Scientist: The target is the transposase IS200-like domain-containing protein from Candidatus Roizmanbacteria.

Target sequence: MLKDCTTGTSYYIKCTTKHYIALFSSAALCIQMIQLMKFYQYQSFGKSFSRALYVQDAPRIPLACIHAYCLLPYEYHMLIQQKSHLGIVTFVRQCNEAITRYYNLLFKHTGRIFDKELTCLEIPLLSTEQVKNSIHELPFYALPPSIPYSWKQYPWSSRHEPIQIAGE

Starting minibinder: RVEALVFRELATPAAIENAVARARSPSDFSDPSSEQGRRLRRFLRDVLEYAPERLTPEQRRVIEEYLARR

This is the structural model for those sequences.
């Protein structure tokens, strides 16, 4: 379970949608998910993304740091490092709940959109660069030829749009 | 072996189907010294090594024929 993650350790995470929900075939939902991931890397103190009014003076306490991600139509992949106790489980729950609400509103759907089980693999420090590269190469393998981008130009990954707490 | 576990999560049915389709009609992937050719060959070898049970007999034959070509 994600609740058993160790602070300071990096994990590979894969979440998949129900087979009939092509969540990230919509550019609007991809953009929204990236914004949610940026927001929920920090403790939100009970505020949702849609109601967030940033208190300019409030400190930002990190939950997790996303080192790599890729959004594909039926799934997303991340290399993510836990920064606070329960940080990864809180981050994933908040992002999945928020994107589910947006999807359900837009498509007049009710209920869950993600599969119950997800993949979580602890990644040793020496393997993190290889895993990051594999996530960035996913569009080469996973996208059908009918997708209008070349795999290097696929916009919905950290190869194109990085997410960082600090510059790297 | 975490690399093999991660590879198995990346090698979805769609990814395998796409790679096999390129092995049938390589065109831009026919040059083994090109970046795209090297990536395709590496991926197909990794499927044979780490996830061979995900291949139909026809898909396996296509992969093996493609990898055997010079």
């Amino acid at each position: 379970m994600l609740k058993d993650c160790t602070t300071g350790t990096s994990y590979y995470i894969k979440c998949t949608t129900k087979h009939y929900i092509a969540l990230f075939s919509s550019a609007a939902l991809c953009i929204q998910m990236i914004q949610l991931m940026k927001f929920y890397q920090y403790q939100s103190f009970g505020k949702s993304f849609s109601r967030a009014l940033y208190v300019q003076d409030a400190p930002r306490i990190p939950l997790a740091c996303i080192h790599a991600y890729c959004l594909l139509p039926y799934e997303y992949h991340m290399l993510i490092q836990q920064k606070s106790h329960l940080g990864i489980v809180t981050f994933v729950r908040q992002c999945n709940e928020a994107i589910t609400r947006y999807y359900n509103l837009l498509f007049k759907h009710t209920g869950r959109i993600f599969d119950k089980e997800l993949t979580c693999l602890e990644i040793p420090l020496l393997s993190t660069e290889q895993v990051k590269n594999s996530i960035h190469e996913l569009p080469f393998y996973a996208l059908p030829p009918s997708i209008p981008y070349s795999w290097k130009q696929y916009p919905w990954s950290s190869r194109h749009e990085p997410i960082q707490i600090a510059g790297e | 072996r975490v690399e093999a576990l991660v590879f198995r999560e990346l090698a979805t049915p769609a990814a395998i189907e796409n790679a096999v389709a390129r092995a049938r009609s390589p065109s831009d992937f026919s040059d083994p010294s090109s970046e795209q050719g090297r990536r395709l060959r590496r991926f197909l070898r990794d499927v044979l090594e780490y996830a061979p049970e995900r291949l139909t007999p026809e898909q396996r034959r296509v992969i093996e024929e493609y990898l055997a070509r010079r």

All structures and binding effects here are computed predictions rather than measurements.

The first variant puts tryptophan in place of the binder's Val2 and tyrosine in place of both Glu9 and Phe43. On the target, Val2 touches Pro124, Phe43 touches Tyr141, and Glu9 forms a salt bridge with Lys14 and a hydrogen bond with Thr119. Is binding preserved?

Colleague: No, predicted binding is greatly reduced, so the starting design remains the current lead. The variant cannot be placed reliably on the target, leaving the responsible replacement unknown.

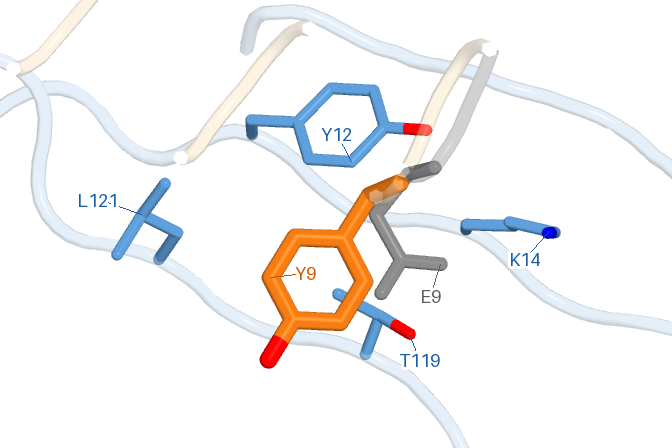
Tyrosine (orange) in place of binder Glu9 (gray), with target Tyr12, Lys14 and Thr119 in blue. Only one of the repeated predictions is pictured each time, with dashes for its possible hydrogen bonds; the text follows the consensus of the predictions, so the two can differ.

Scientist: Binder Leu10, in the first helix, rests against target Ser134 and Leu138. With glutamine there, and tryptophan in place of Phe43 beside target Tyr141, how would the binder fare?

Colleague: Likely far better, and this becomes the current lead. Gln10 keeps both contacts and adds a hydrogen bond to Ser134, while Trp43 still meets Tyr141. An amide plausibly suits that partly polar patch, though either replacement could drive the gain.

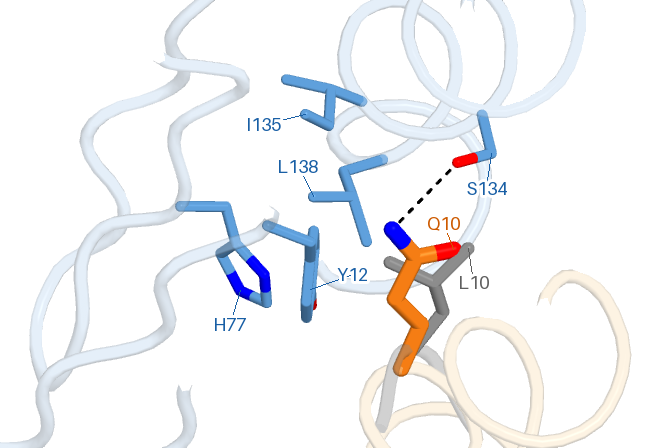
Glutamine in place of binder Leu10, near target Ser134 and Leu138.

Scientist: Next come glycine in place of Glu3, glutamine in place of Asn18 and serine in place of Asp28. Glu3 hydrogen-bonds to target Ser127, Asn18 to the backbone of target Ala142 and Leu143, and Asp28 has no consistent partner. How does this variant fare?

Colleague: It is predicted to fare worse. Gln18 keeps the backbone bonds and Ser28 stays unengaged, but Gly3 leaves Ser127 and only grazes target Gln130. That loss, with a floppier loop, may explain it.

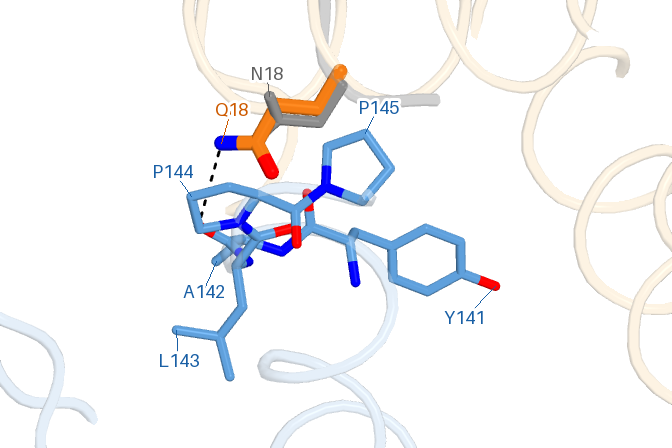
Glutamine in place of binder Asn18, near target Ala142, Leu143 and Pro145.

Scientist: Gln10 bonds to target Ser134, and Trp43 lies against target Tyr141. Does isoleucine in place of Gln10, with tyrosine in place of Trp43, make a better or worse binder?

Colleague: A worse one, by prediction. Both keep their packing partners, but isoleucine's hydrocarbon side chain cannot hydrogen-bond to Ser134. That suggests the bond matters, although Tyr43 may share the blame.

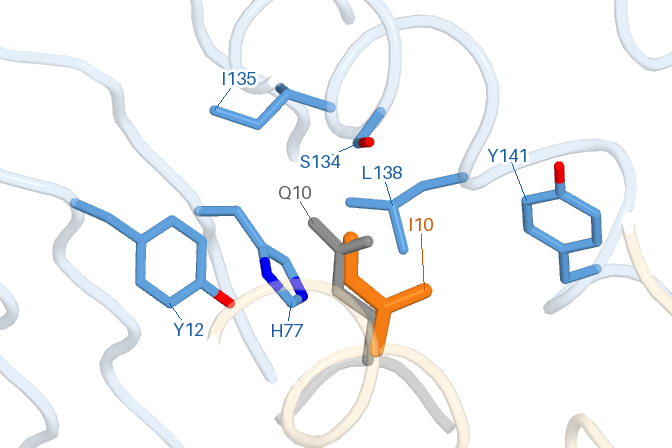
Isoleucine in place of binder Gln10, near target Ser134 and Leu138.

Scientist: In the binder's third helix, Glu35 and Arg39 form salt bridges with target Lys152 and Glu137, respectively. With serine in place of Glu35 and asparagine in place of Arg39, do we lose affinity?

Colleague: No, predicted affinity is about the same, and the current lead stays. Both bridges go, while Asn39 keeps a backbone hydrogen bond with target Tyr141. Arg39 also sits near the positive Lys152, so relieving that repulsion may offset the losses.

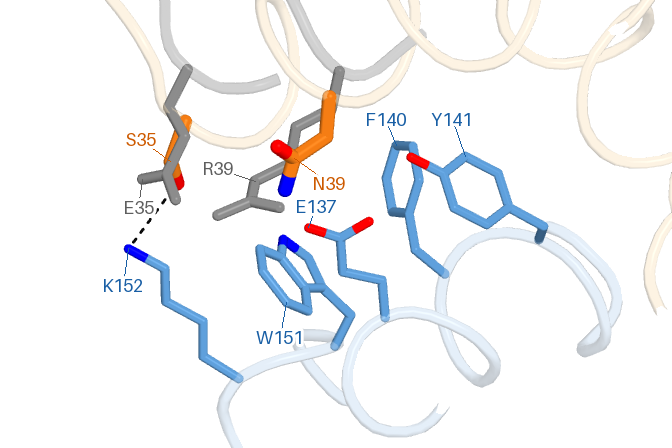
Asparagine in place of binder Arg39 and serine in place of Glu35, near target Glu137, Tyr141 and Lys152.

Scientist: Binder Phe29, in a loop, touches target Phe140. With tyrosine there, and valine in place of Arg39, the partner of target Glu137, would binding get stronger?

Colleague: Yes, it is expected to strengthen, and both replacements enter the current lead. Tyr29 hydrogen-bonds to Phe140's backbone and reaches target Trp151, while Val39 nestles against Glu137 and Phe140. An added hydroxyl and a compact hydrophobic group seem to suit this aromatic patch, though their contributions aren't separated.

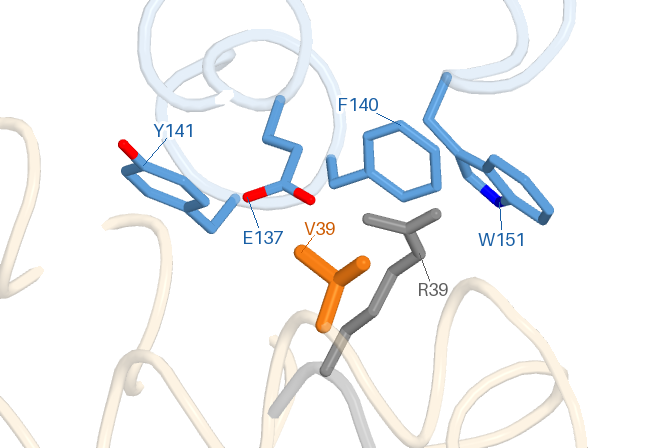
Valine in place of binder Arg39, near target Glu137, Phe140 and Trp151.

Scientist: Val2 touches target Ile123 and Pro124, while Glu3 contacts target Ser127 and Gln130. Is binding preserved with alanine in place of each?

Colleague: No, computed binding drops sharply. Ala2 retains only Pro124 and Ala3 only Gln130. Methyl groups are probably too short to secure this end of the binder.

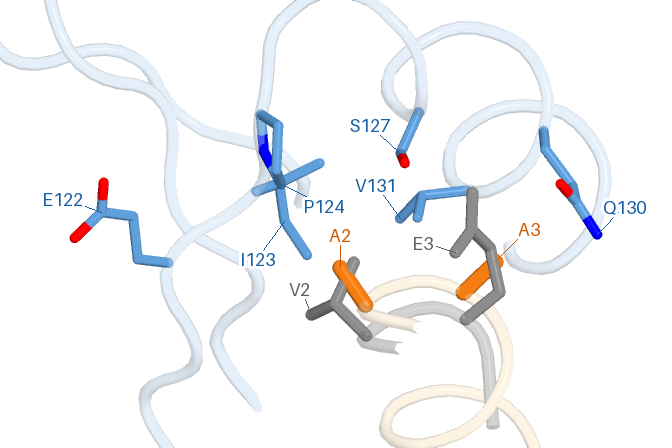
Alanine in place of binder Val2 and Glu3, near target Ile123, Pro124, Ser127 and Gln130.

Scientist: Val39 meets target Glu137 and Phe140, and Trp43 now hydrogen-bonds to target Tyr141. How would arginine in place of Val39 and phenylalanine in place of Trp43 compare with the current lead?

Colleague: Likely far worse. Arg39 recovers its Glu137 salt bridge, while Phe43 touches Tyr141 without the hydrogen bond. The bridge apparently fails to repay that loss, or the cost of putting a long, charged side chain among the target's aromatic rings.

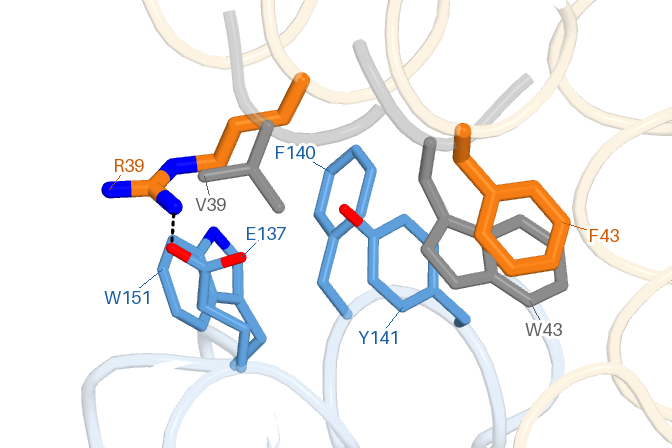
Arginine in place of binder Val39 and phenylalanine in place of Trp43, near target Glu137, Phe140 and Tyr141.

Scientist: Leu5 just brushes target Leu121. Asn18, in the second helix, lies along the target's Ala142 to Pro145 loop and bonds to its backbone. How does a variant with threonine in place of Leu5 and methionine in place of Asn18 fare?

Colleague: It fares worse in the predictions. Thr5 settles against Leu121, but Met18 loses the backbone bond and the Pro145 contact. The loop's backbone probably prefers a hydrogen-bonding partner.

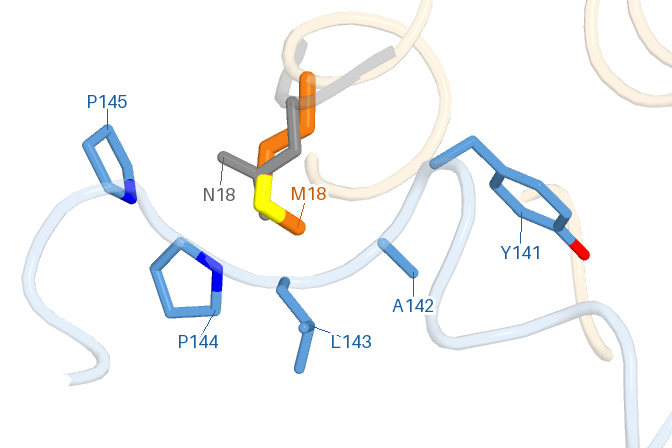
Methionine in place of binder Asn18, beside target Ala142 through Pro145.

Scientist: Consider isoleucine in place of Val2, beside target Ile123 and Pro124, and methionine in place of Tyr29, which engages target Phe140 and Trp151. Is that a better or worse binder?

Colleague: A worse binder, as modelled. Ile2 adds contact with target Leu121, but Met29 gives up Trp151 and the bond to Phe140's backbone. Losing the ring and hydroxyl likely outweighs the extra packing.

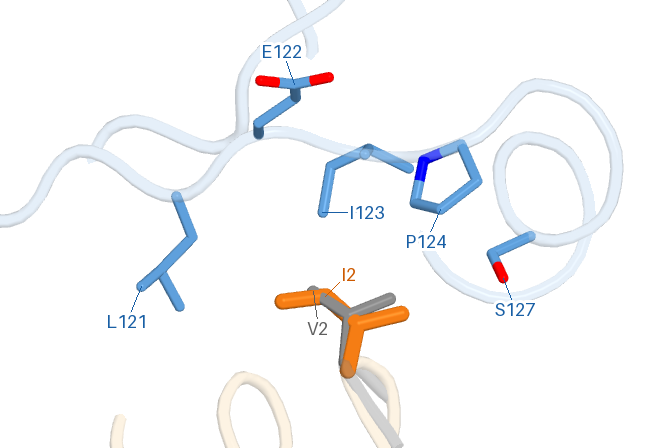
Isoleucine in place of binder Val2, near target Leu121, Ile123 and Pro124.

Scientist: Glu3, Glu9 and Asn18 make polar contacts with target Ser127, Lys14 and Ala142, respectively. With asparagine in place of Glu3, arginine in place of Glu9 and leucine in place of Asn18, do we lose affinity?

Colleague: Yes, predicted affinity falls steeply. No dependable bound arrangement emerges, so contacts can't explain it. Arginine might repel Lys14, and leucine lacks asparagine's amide, but both reasons are conjecture.

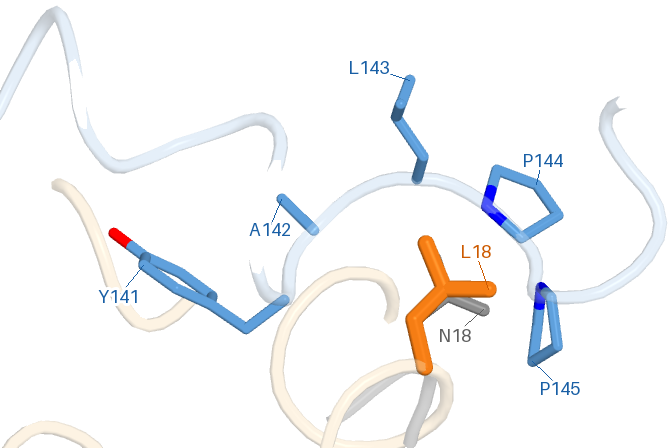
Leucine in place of binder Asn18, with the variant overlaid on the current lead's pose, beside target Ala142 through Pro145.

Scientist: Glu3 bonds to target Ser127, and Glu35 now touches target Phe140 and pairs with target Arg159. Would glutamine in place of Glu3 and alanine in place of Glu35 strengthen binding?

Colleague: No, it is expected to weaken instead. Gln3 bonds to target Gln130 and abandons Ser127, while Ala35 makes no lasting contact. Either loss could be responsible.

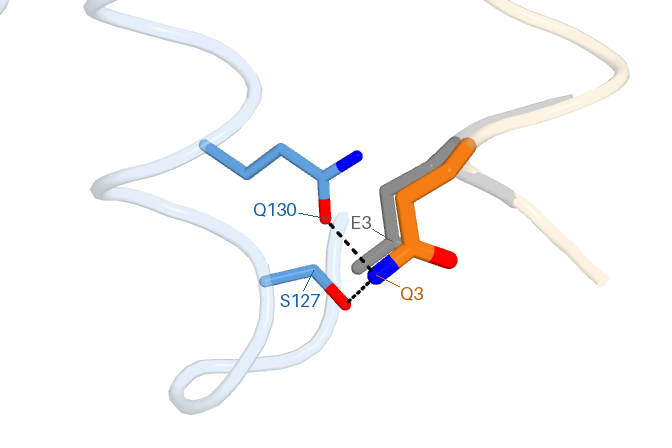
Glutamine in place of binder Glu3, near target Ser127 and Gln130.

Scientist: What about proline in place of Glu3, next to target Ser127 and Gln130, and serine in place of Glu9, which engages target Tyr12, Lys14 and Thr119? Is binding preserved?

Colleague: Yes, predicted binding is essentially preserved, and the current lead is unchanged. Pro3 sits against Ser127 and target Val131, and binder Val2 shifts to target Val131 and Ser134. Ser9 hydrogen-bonds to Lys14 but loses the salt bridge and its other partners. Gains and losses may cancel.

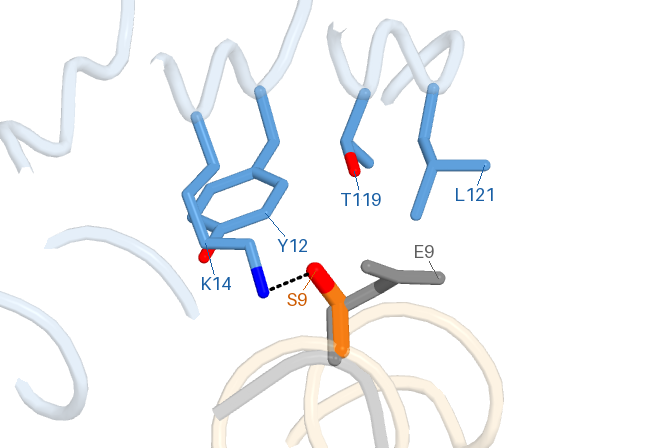
Serine in place of binder Glu9, near target Tyr12, Lys14 and Thr119.

Scientist: Glu9 pairs with target Lys14, and Tyr29 lies against target Phe140 and Trp151. How would the binder fare with lysine in place of Glu9 and asparagine in place of Tyr29?

Colleague: Likely worse than the current lead. Lys9 keeps a backbone hydrogen bond with Lys14 but cannot form the salt bridge, and Asn29 loses hold of the target. Mismatched charge and lost aromatic packing may both contribute.

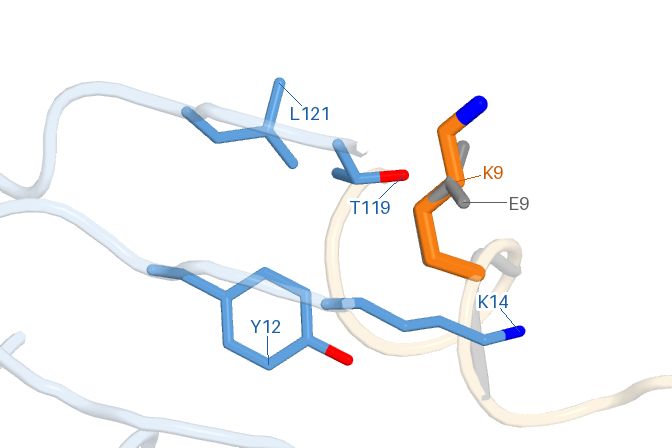
Lysine in place of binder Glu9, near target Tyr12, Lys14 and Thr119.

Scientist: Now take proline in place of Glu3, glutamate in place of Leu5 and phenylalanine in place of Trp43. Glu3 bonds to target Ser127, Leu5 skims target Leu121, and Trp43 bonds to target Tyr141. How does this variant fare?

Colleague: It is predicted to fare better and becomes the current lead. Pro3 meets Ser127 and target Val131, while binder Val2 moves to target Ser134. Glu5 hardly contacts Leu121, and Phe43 loses the hydrogen bond but stays against Tyr141, which binder Val39 now also touches. Proline's nonpolar ring may suit Val131, this time with Glu9's salt bridge intact, but no replacement is isolated.

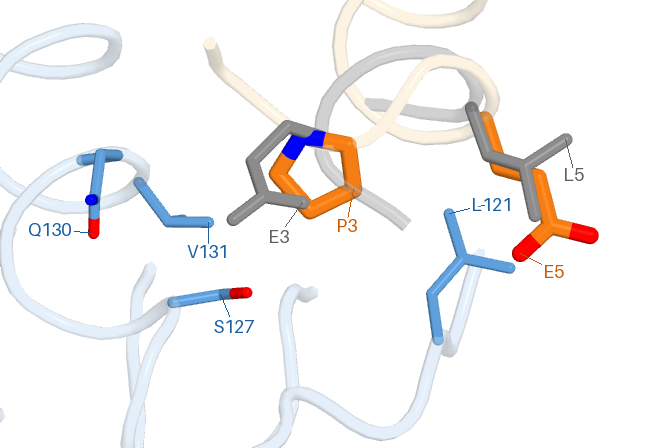
Proline in place of binder Glu3 and glutamate in place of Leu5, near target Leu121, Ser127 and Val131.

Scientist: Glu9 still pairs with target Lys14, and Ala19 shares a backbone-to-backbone hydrogen bond with target Tyr141. Does lysine in place of Glu9, with leucine in place of Ala19, make a better or worse binder?

Colleague: A worse one, the predictions say. Lys9 again forfeits the salt bridge. Leu19 touches target Phe140 and Tyr141 but loses the backbone bond, perhaps because its bulk pushes the chains apart.

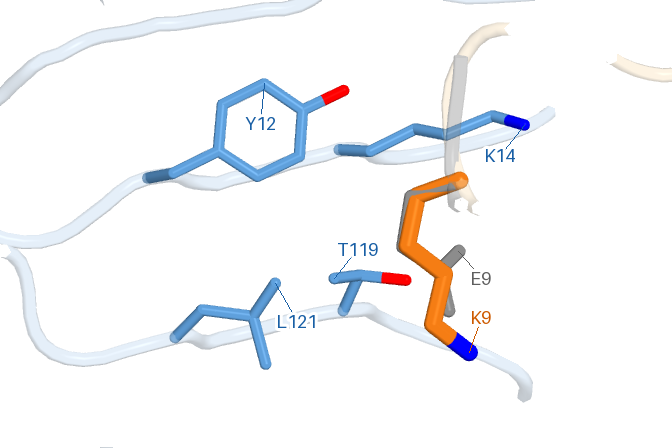
Lysine in place of binder Glu9, with target Tyr12, Lys14, Thr119 and Leu121.

Scientist: Which design is best overall?

Colleague: The current lead, predicted to bind far better than the start, with a confidently modelled interface. It carries Pro3, Glu5, Gln10, Tyr29 and Val39.

Final sequence: RVPAEVFREQATPAAIENAVARARSPSDYSDPSSEQGRVLRRFLRDVLEYAPERLTPEQRRVIEEYLARR

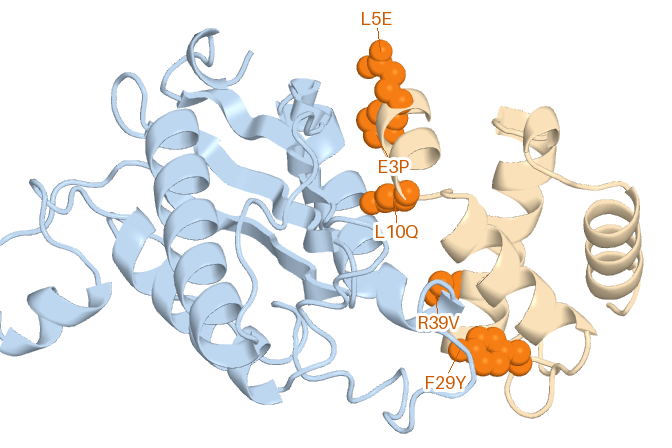
The final complex, with the target pale blue, the binder pale orange and side chains that differ from the start as orange spheres.

Scientist: What does this target want from a binder?

Colleague: Since replacements come in groups, each preference is an inference. Around target Phe140, Tyr141 and Trp151, the predictions favor tyrosine at binder position 29, compact valine at 39, and phenylalanine or tryptophan at 43. Along the target's Tyr141 to Pro145 stretch, they favor an amide at 18 and a small residue at 19. Binder Arg22 also bonds to that backbone, though no variant tests it.

Elsewhere they favor glutamate at 9 facing target Lys14, glutamine at 10 for target Ser134, and valine at 2 followed by a residue that holds target Ser127, such as proline. They disfavor positive charge at 9, nonpolar side chains at 10 or 18, glycine or alanine at 3, and losing the ring at 29. An extra salt bridge, as with arginine at 39, is no guarantee of better predicted binding.